Side-chain replacements in a minibinder against a Pseudomonas DUF2190 family protein

The surface that the binder covers on this Pseudomonas DUF2190 family protein centres on a helical stretch near the C terminus, where hydrophobic side chains lie among polar and acidic ones, and extends onto strand and loop residues near the N terminus. The binder has 77 residues, forming an N-terminal loop and two helices.

Target sequence: MKQTTGEVRAINRQSARVGVYVTEEDGHTVLELGPANDVDIGDVIEWDSGTAVGTQTYRNLTKGWADEVYVAKHGVAAANLEVQLLVGS

Starting binder: SDIPIMSPEEMLIYIIMLYIRLSQTYPEFLAERARRRAAGEGSEEERAAQEAADEAYEAELEENLELLAEMISERLQ

Backbone model:
Amino acid sequence: MKQTTGEVRAINRQSARVGVYVTEEDGHTVLELGPANDVDIGDVIEWDSGTAVGTQTYRNLTKGWADEVYVAKHGVAAANLEVQLLVGS
Amino acid sequence: SDIPIMSPEEMLIYIIMLYIRLSQTYPEFLAERARRRAAGEGSEEERAAQEAADEAYEAELEENLELLAEMISERLQ
Repeated sequence: MKQTTGEVRAINRQSARVGVYVTEEDGHTVLELGPANDVDIGDVIEWDSGTAVGTQTYRNLTKGWADEVYVAKHGVAAANLEVQLLVGS
Repeated sequence: SDIPIMSPEEMLIYIIMLYIRLSQTYPEFLAERARRRAAGEGSEEERAAQEAADEAYEAELEENLELLAEMISERLQ
């Protein structure tokens, strides 16, 4: 079992998309959250599904929730993150 | 929180500006890669790593341009 941890670095509340920075990859995982999934910049996110996309269980250790969220993409460089967050706006 | 709430008109302008910026970046990237390949500087390992990074960057750039074009098209309908 491989746990990945990241820090929320960007949020588009209109699309409900967030960018979670993963230091080991120097890249972002892009998630699409539901209305119950509170999030703020700096929140610590953890998951066990590695690089799988689609519906996966993610945990917000800062806010104390665990839920199925939609994983759009992994490994998004900072320069490309904004476009990925705009999807669905 | 980097992306502010925008009106539909502001968002369209913003997306168009991003599309233009990325479109201008692509030929610059290709020219830089061509120059590096011609110069042949660095070890074989460094050059191979750079080529892999360049291919990944190009793929990401092409995907983002396609996404932006789709977003523009949808908003103009």

All structures and binding effects described here come from computation rather than measurement, and may be mistaken. Each variant carries one or two replacements in the binder and is compared with the reference, the best design up to that point.

1. Replacing L with I at position 61, in helix 2, makes computed binding go up. The leucine has no steady target contact, whereas the isoleucine grazes target N80. Hydrogen bonds also appear from the backbone at binder M6 to target Q14 and from binder E63 to target Q84, so the benefit may come from a small change in how the binder sits. This variant becomes the reference.

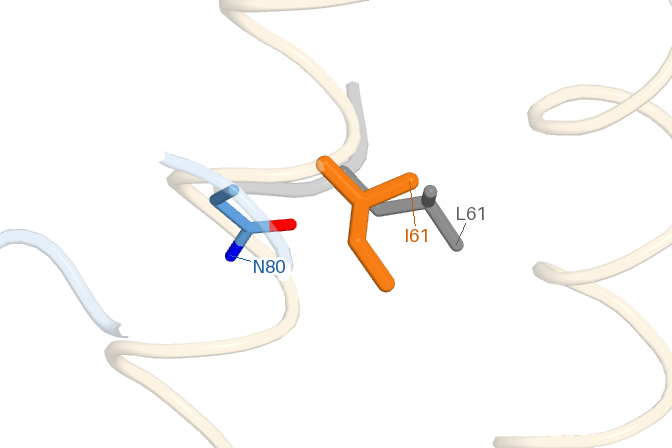
L to I at position 61 beside target N80, with the old side chain gray, the new one orange and the target's residues blue. Dashes in these pictures mark polar contacts in a single prediction; only those that persist from model to model count as bonds in the text.

2. The variant with D to E at position 2 and E to A at position 45 scores above the reference. In the binder's loop, E2 keeps the salt bridge to target R13, and its longer chain reaches target I41, though it also approaches the like charge of target D40. Position 45, in helix 2, has no steady target contact either way. The effects cannot be separated, and both replacements are carried forward.

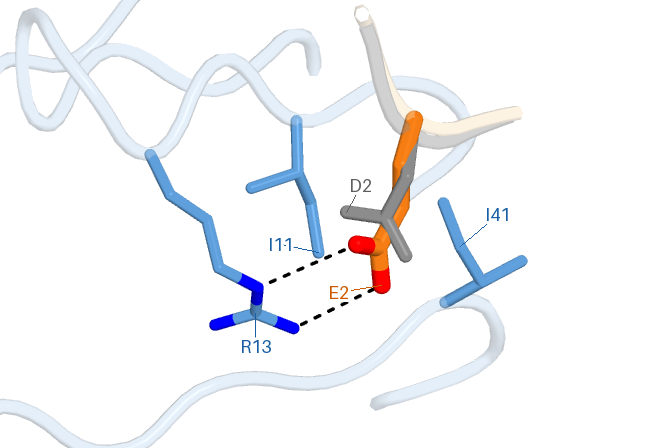
D to E at position 2, with target I11, R13 and I41.

3. With E to D at position 60 and I to D at position 61, the binder is predicted to bind far more weakly. Binder E60 hydrogen-bonds to target N80 and the backbone of target A77. The shorter aspartate gives up these bonds and pairs with target K73, while binder Y57 loses contact with A77. Position 61 still only grazes N80. Lost reach is a plausible cause, although the added charge at 61 may contribute. Neither replacement is kept.

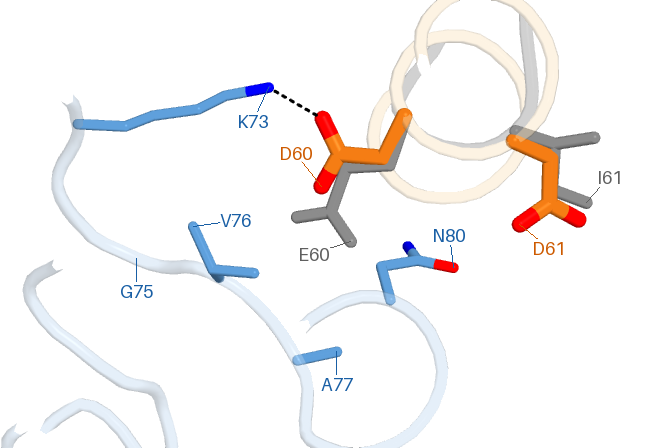
E to D at position 60 and I to D at position 61, with target K73, G75, V76, A77 and N80.

4. Combining E to S at position 60 with L to F at position 67 is expected to hurt. Serine retains a hydrogen bond to target N80 but not to A77. Where the leucine touches target V87, phenylalanine also meets V83 and L86, yet binder I3 and M11 lose their contacts with L86. The ring may displace its neighbours, though either replacement could explain the decline. The reference stands.

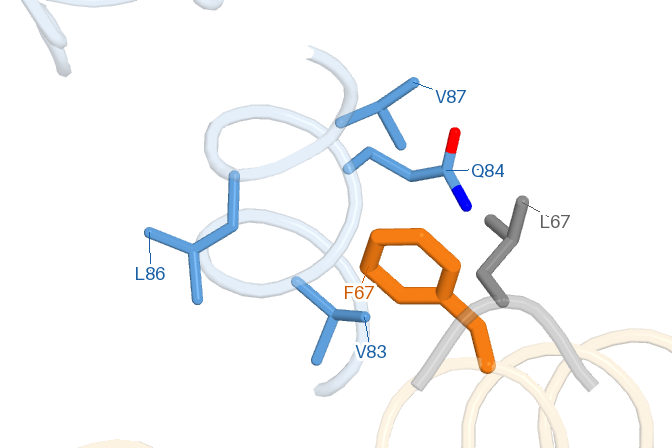
L to F at position 67, with target V83, Q84, L86 and V87.

5. Computed binding goes down with A to K at position 59. Neither residue makes steady contact with the target from this site in helix 2. Nearby, however, binder Y57 leaves target A77 and binder E63 loses its hydrogen bond to target Q84, which suggests an indirect effect. Alanine stays.

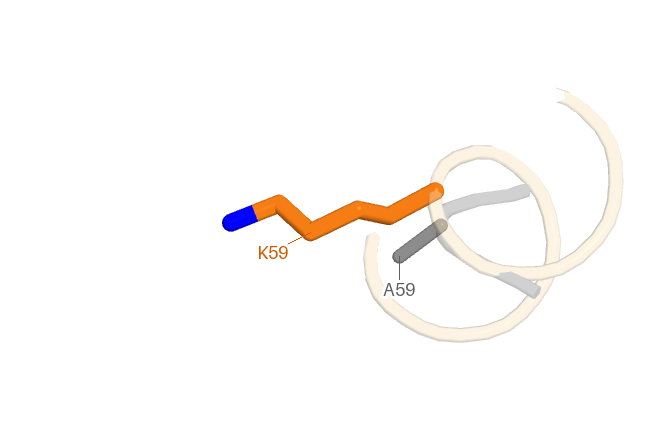
A to K at position 59, with no target residue near enough to draw.

6. Together, S to R at position 1 and M to L at position 11 score below the reference. Arginine preserves the backbone hydrogen bonds to target R9 and I11 and adds a salt bridge to target E82. In helix 1, leucine keeps the methionine's contact with target S89 but misses L86. That hydrophobic loss may outweigh the new charge pair, but neither replacement is tested alone, and both are dropped.

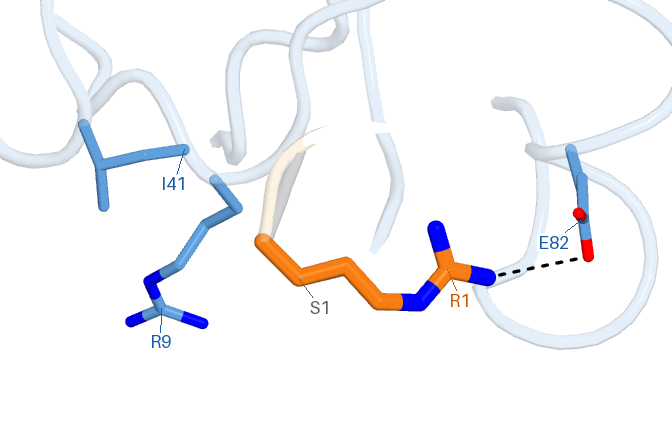
S to R at position 1, with target R9, I41 and E82.

7. A binder carrying P to R at position 27 is predicted to bind more tightly. Neither residue engages the target steadily. Elsewhere, binder L22 and N64 settle against target A79 and N80 respectively, while binder I5 and M6 release target Q14 and binder Y14 loses its packing against target E82. Proline disrupts helical hydrogen bonding, so its removal may let helix 1 seat differently. This variant is the new reference.

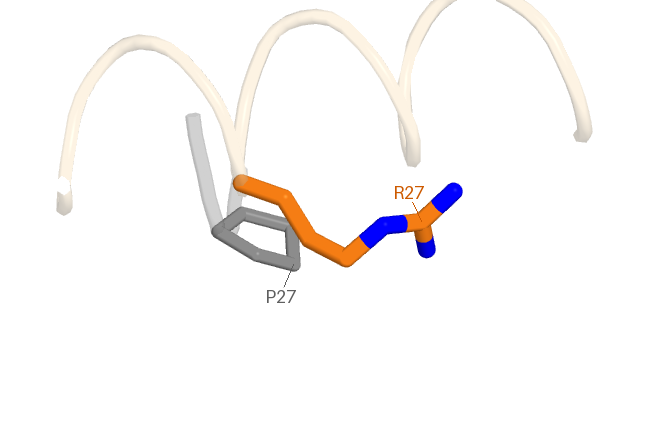
P to R at position 27, with the old binder overlaid on the new pose and no target residue near enough to draw.

8. Reversing a charge, E to K at position 2, leaves computed binding about the same. Glutamate pairs with target R13 and lies near the like charge of D40; lysine pairs with D40 and lies near R13. Both touch target I11, and lysine adds I41. This mixed patch seems to offer either charge a similar compromise. The reference keeps E2.

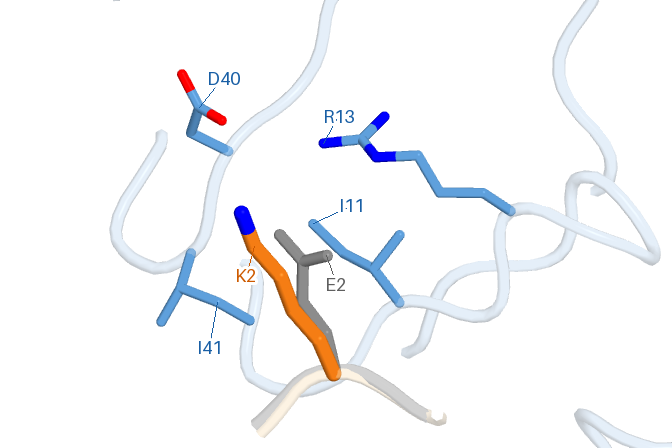
E to K at position 2, with target I11, R13, D40 and I41.

9. Computed binding goes down sharply with E to D at position 60 and I to L at position 61. Aspartate again trades the hydrogen bonds to target A77 and N80 for a salt bridge to K73, and binder L22, Y57 and N64 lose packing in the same region. Leucine merely restores the starting residue, whose disadvantage in variant 1 is less severe. Taken with variant 3, this points to the shortening at position 60. The pair is discarded.

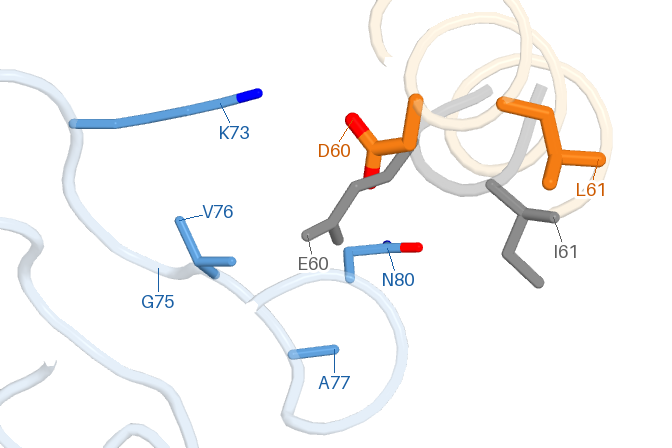
E to D at position 60 and I to L at position 61, with target K73, G75, V76, A77 and N80.

10. The replacement of Y to H at position 14, in helix 1, scores about level with the reference. Histidine keeps the hydrogen bond to target E82 but loses the tyrosine's contact with target L86, while binder I3 gains contact with E82. The smaller polar ring appears adequate, but is not adopted.

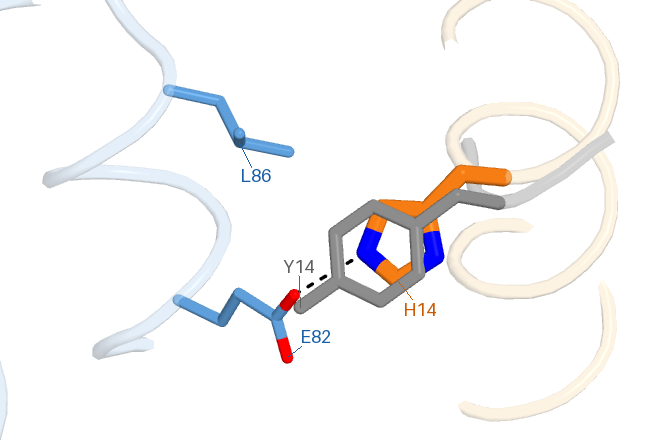
Y to H at position 14, with target E82 and L86.

11. Pairing E to K at position 2 with Y to F at position 14 is expected to make little difference. Lysine again switches the salt bridge from target R13 to D40. Phenylalanine, lacking the hydroxyl, loses the bond to target E82 but still rests against L86. Read alongside variant 10, this suggests that position 14 can spare either interaction while the other remains. The reference is unchanged.

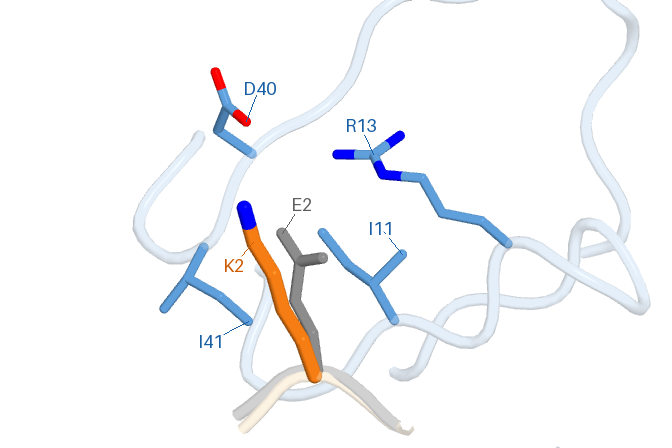
E to K at position 2, among target I11, R13, D40 and I41.

12. The variant with E to D at position 2 and N to D at position 64 scores far below the reference. Binder D2, the starting residue, keeps the salt bridge to target R13 but loses contact with I11. In helix 2, D64 still touches target V83 and hydrogen-bonds to Q84, but no longer lies against N80. These modest changes hardly explain so large a fall; the cost of partly burying a charge beside V83 might, although position 64 is not isolated. Neither replacement is retained.

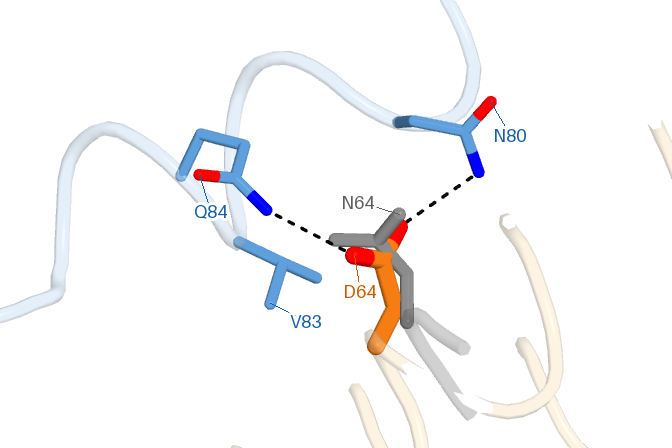
N to D at position 64, with target N80, V83 and Q84.

13. Introducing E to G at position 2 and L to Q at position 68 is expected to hurt greatly. In the reference, binder E2 meets target I11 and R13, and binder L68 covers target V83. The variant cannot be placed reliably on the target, so its contacts are unknown. A more flexible loop and a polar group at a hydrophobic site are both possible causes, and the variant is set aside.

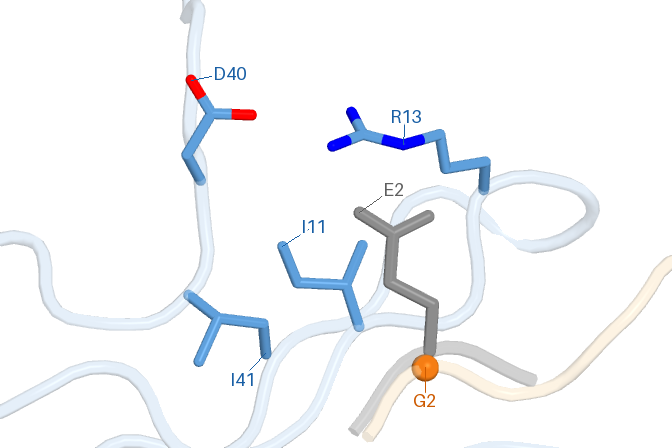
E to G at position 2, with target I11, R13, D40 and I41.

14. Computed binding holds roughly steady with S to N at position 1. Both residues hydrogen-bond through their backbone to the backbone of target R9 and I11, which probably explains why this exchange of side chains matters little. Serine remains.

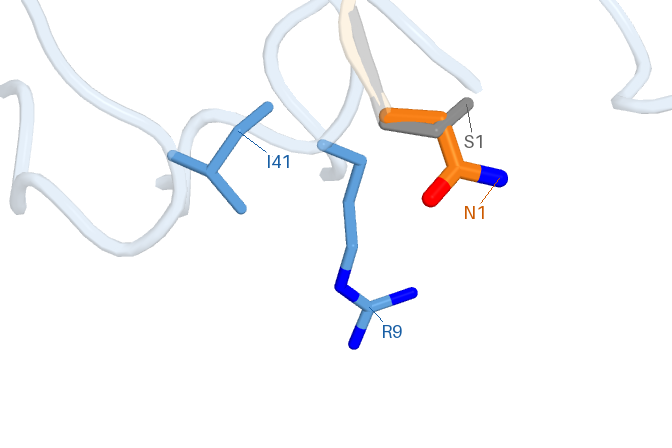
S to N at position 1, with target R9 and I41.

15. Changing L to F at position 18, in helix 1, gives a binder predicted to bind much more weakly. Leucine lies against target E82, and the ring extends to V83 and L86 as well. Although some contacts are gained elsewhere, binder R21 loses its salt bridge to target E82, binder L22 leaves target A79, and binder M11 shifts from target L86 to S89. The extra bulk seems to disturb a surface that already fits, and leucine is kept.

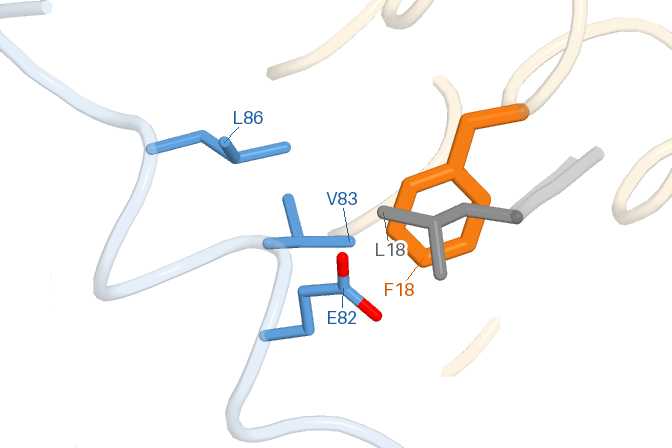
L to F at position 18, with target E82, V83 and L86.

16. With I to L at position 3, the variant scores about the same as the reference. The backbone pairing with target I11 and the contact with N12 survive, but contacts with target L85 and L86 disappear. Binder I5 and M6 regain target Q14, and binder E2 is no longer close to target D40, so adjustments in the loop may compensate. Isoleucine stays.

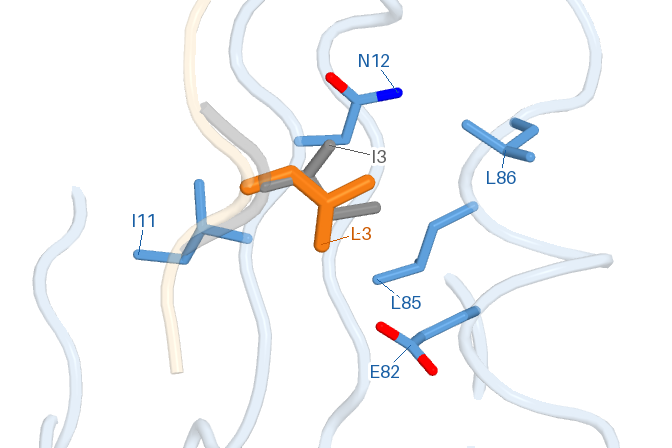
I to L at position 3, with target I11, N12, E82, L85 and L86.

17. Little change in binding is predicted for E to N at position 2 with M to R at position 17. Asparagine only brushes target I11, and gives up both the attraction to target R13 and the repulsion from D40, which may roughly cancel. Position 17, in helix 1, has no lasting target contact before or after. Neither replacement is carried forward.

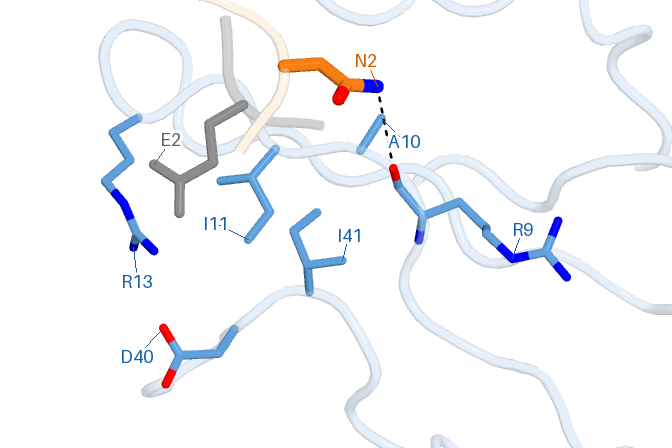
E to N at position 2, with target R9, A10, I11, R13, D40 and I41.

The best design overall is variant 7, which carries D to E at position 2, P to R at position 27, E to A at position 45 and L to I at position 61. It is predicted to bind far more tightly than the starting binder, and its interface is modelled with confidence.

Final binder: SEIPIMSPEEMLIYIIMLYIRLSQTYREFLAERARRRAAGEGSEAERAAQEAADEAYEAEIEENLELLAEMISERLQ

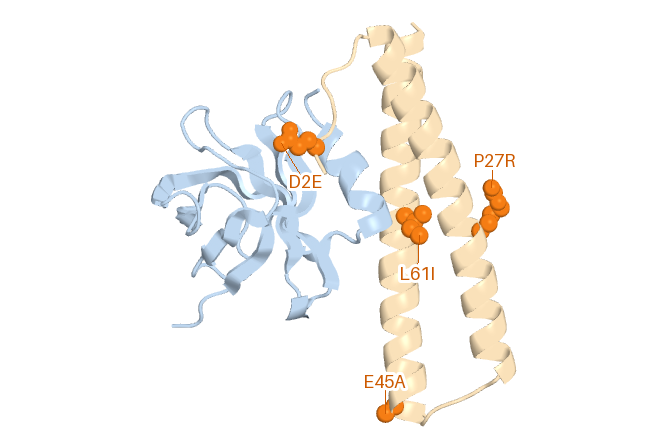
The whole final complex, with the target pale blue, the binder pale orange and the side chains that differ from the start as orange spheres.

The predictions favor a binder that covers target V83, L86 and V87 with aliphatic side chains and methionines, here binder M11, L67, L68 and M71. Beside that patch they favor a glutamate at binder position 60, long enough to reach target A77 and N80, and a neutral asparagine at 64, against target N80 and Q84. Target E82 is met by binder L18, R21 and a ring at position 14, where Y, H and F all appear acceptable. The binder's loop pairs with target R9 and I11 through its backbone and tolerates several side chains at positions 1 to 3.

The computed gains come from replacements at the edge of the interface or away from it, including isoleucine at 61 and arginine in place of the helical proline at 27. The predictions argue against phenylalanine at 18 and lysine at 59. On the less direct evidence of paired replacements, they also discourage shorter side chains at 11 and 60, an acid at 64, a bulky ring at 67 and a polar residue at 68. On this surface, a new salt bridge or a larger side chain is not expected to help when established contacts are lost with it.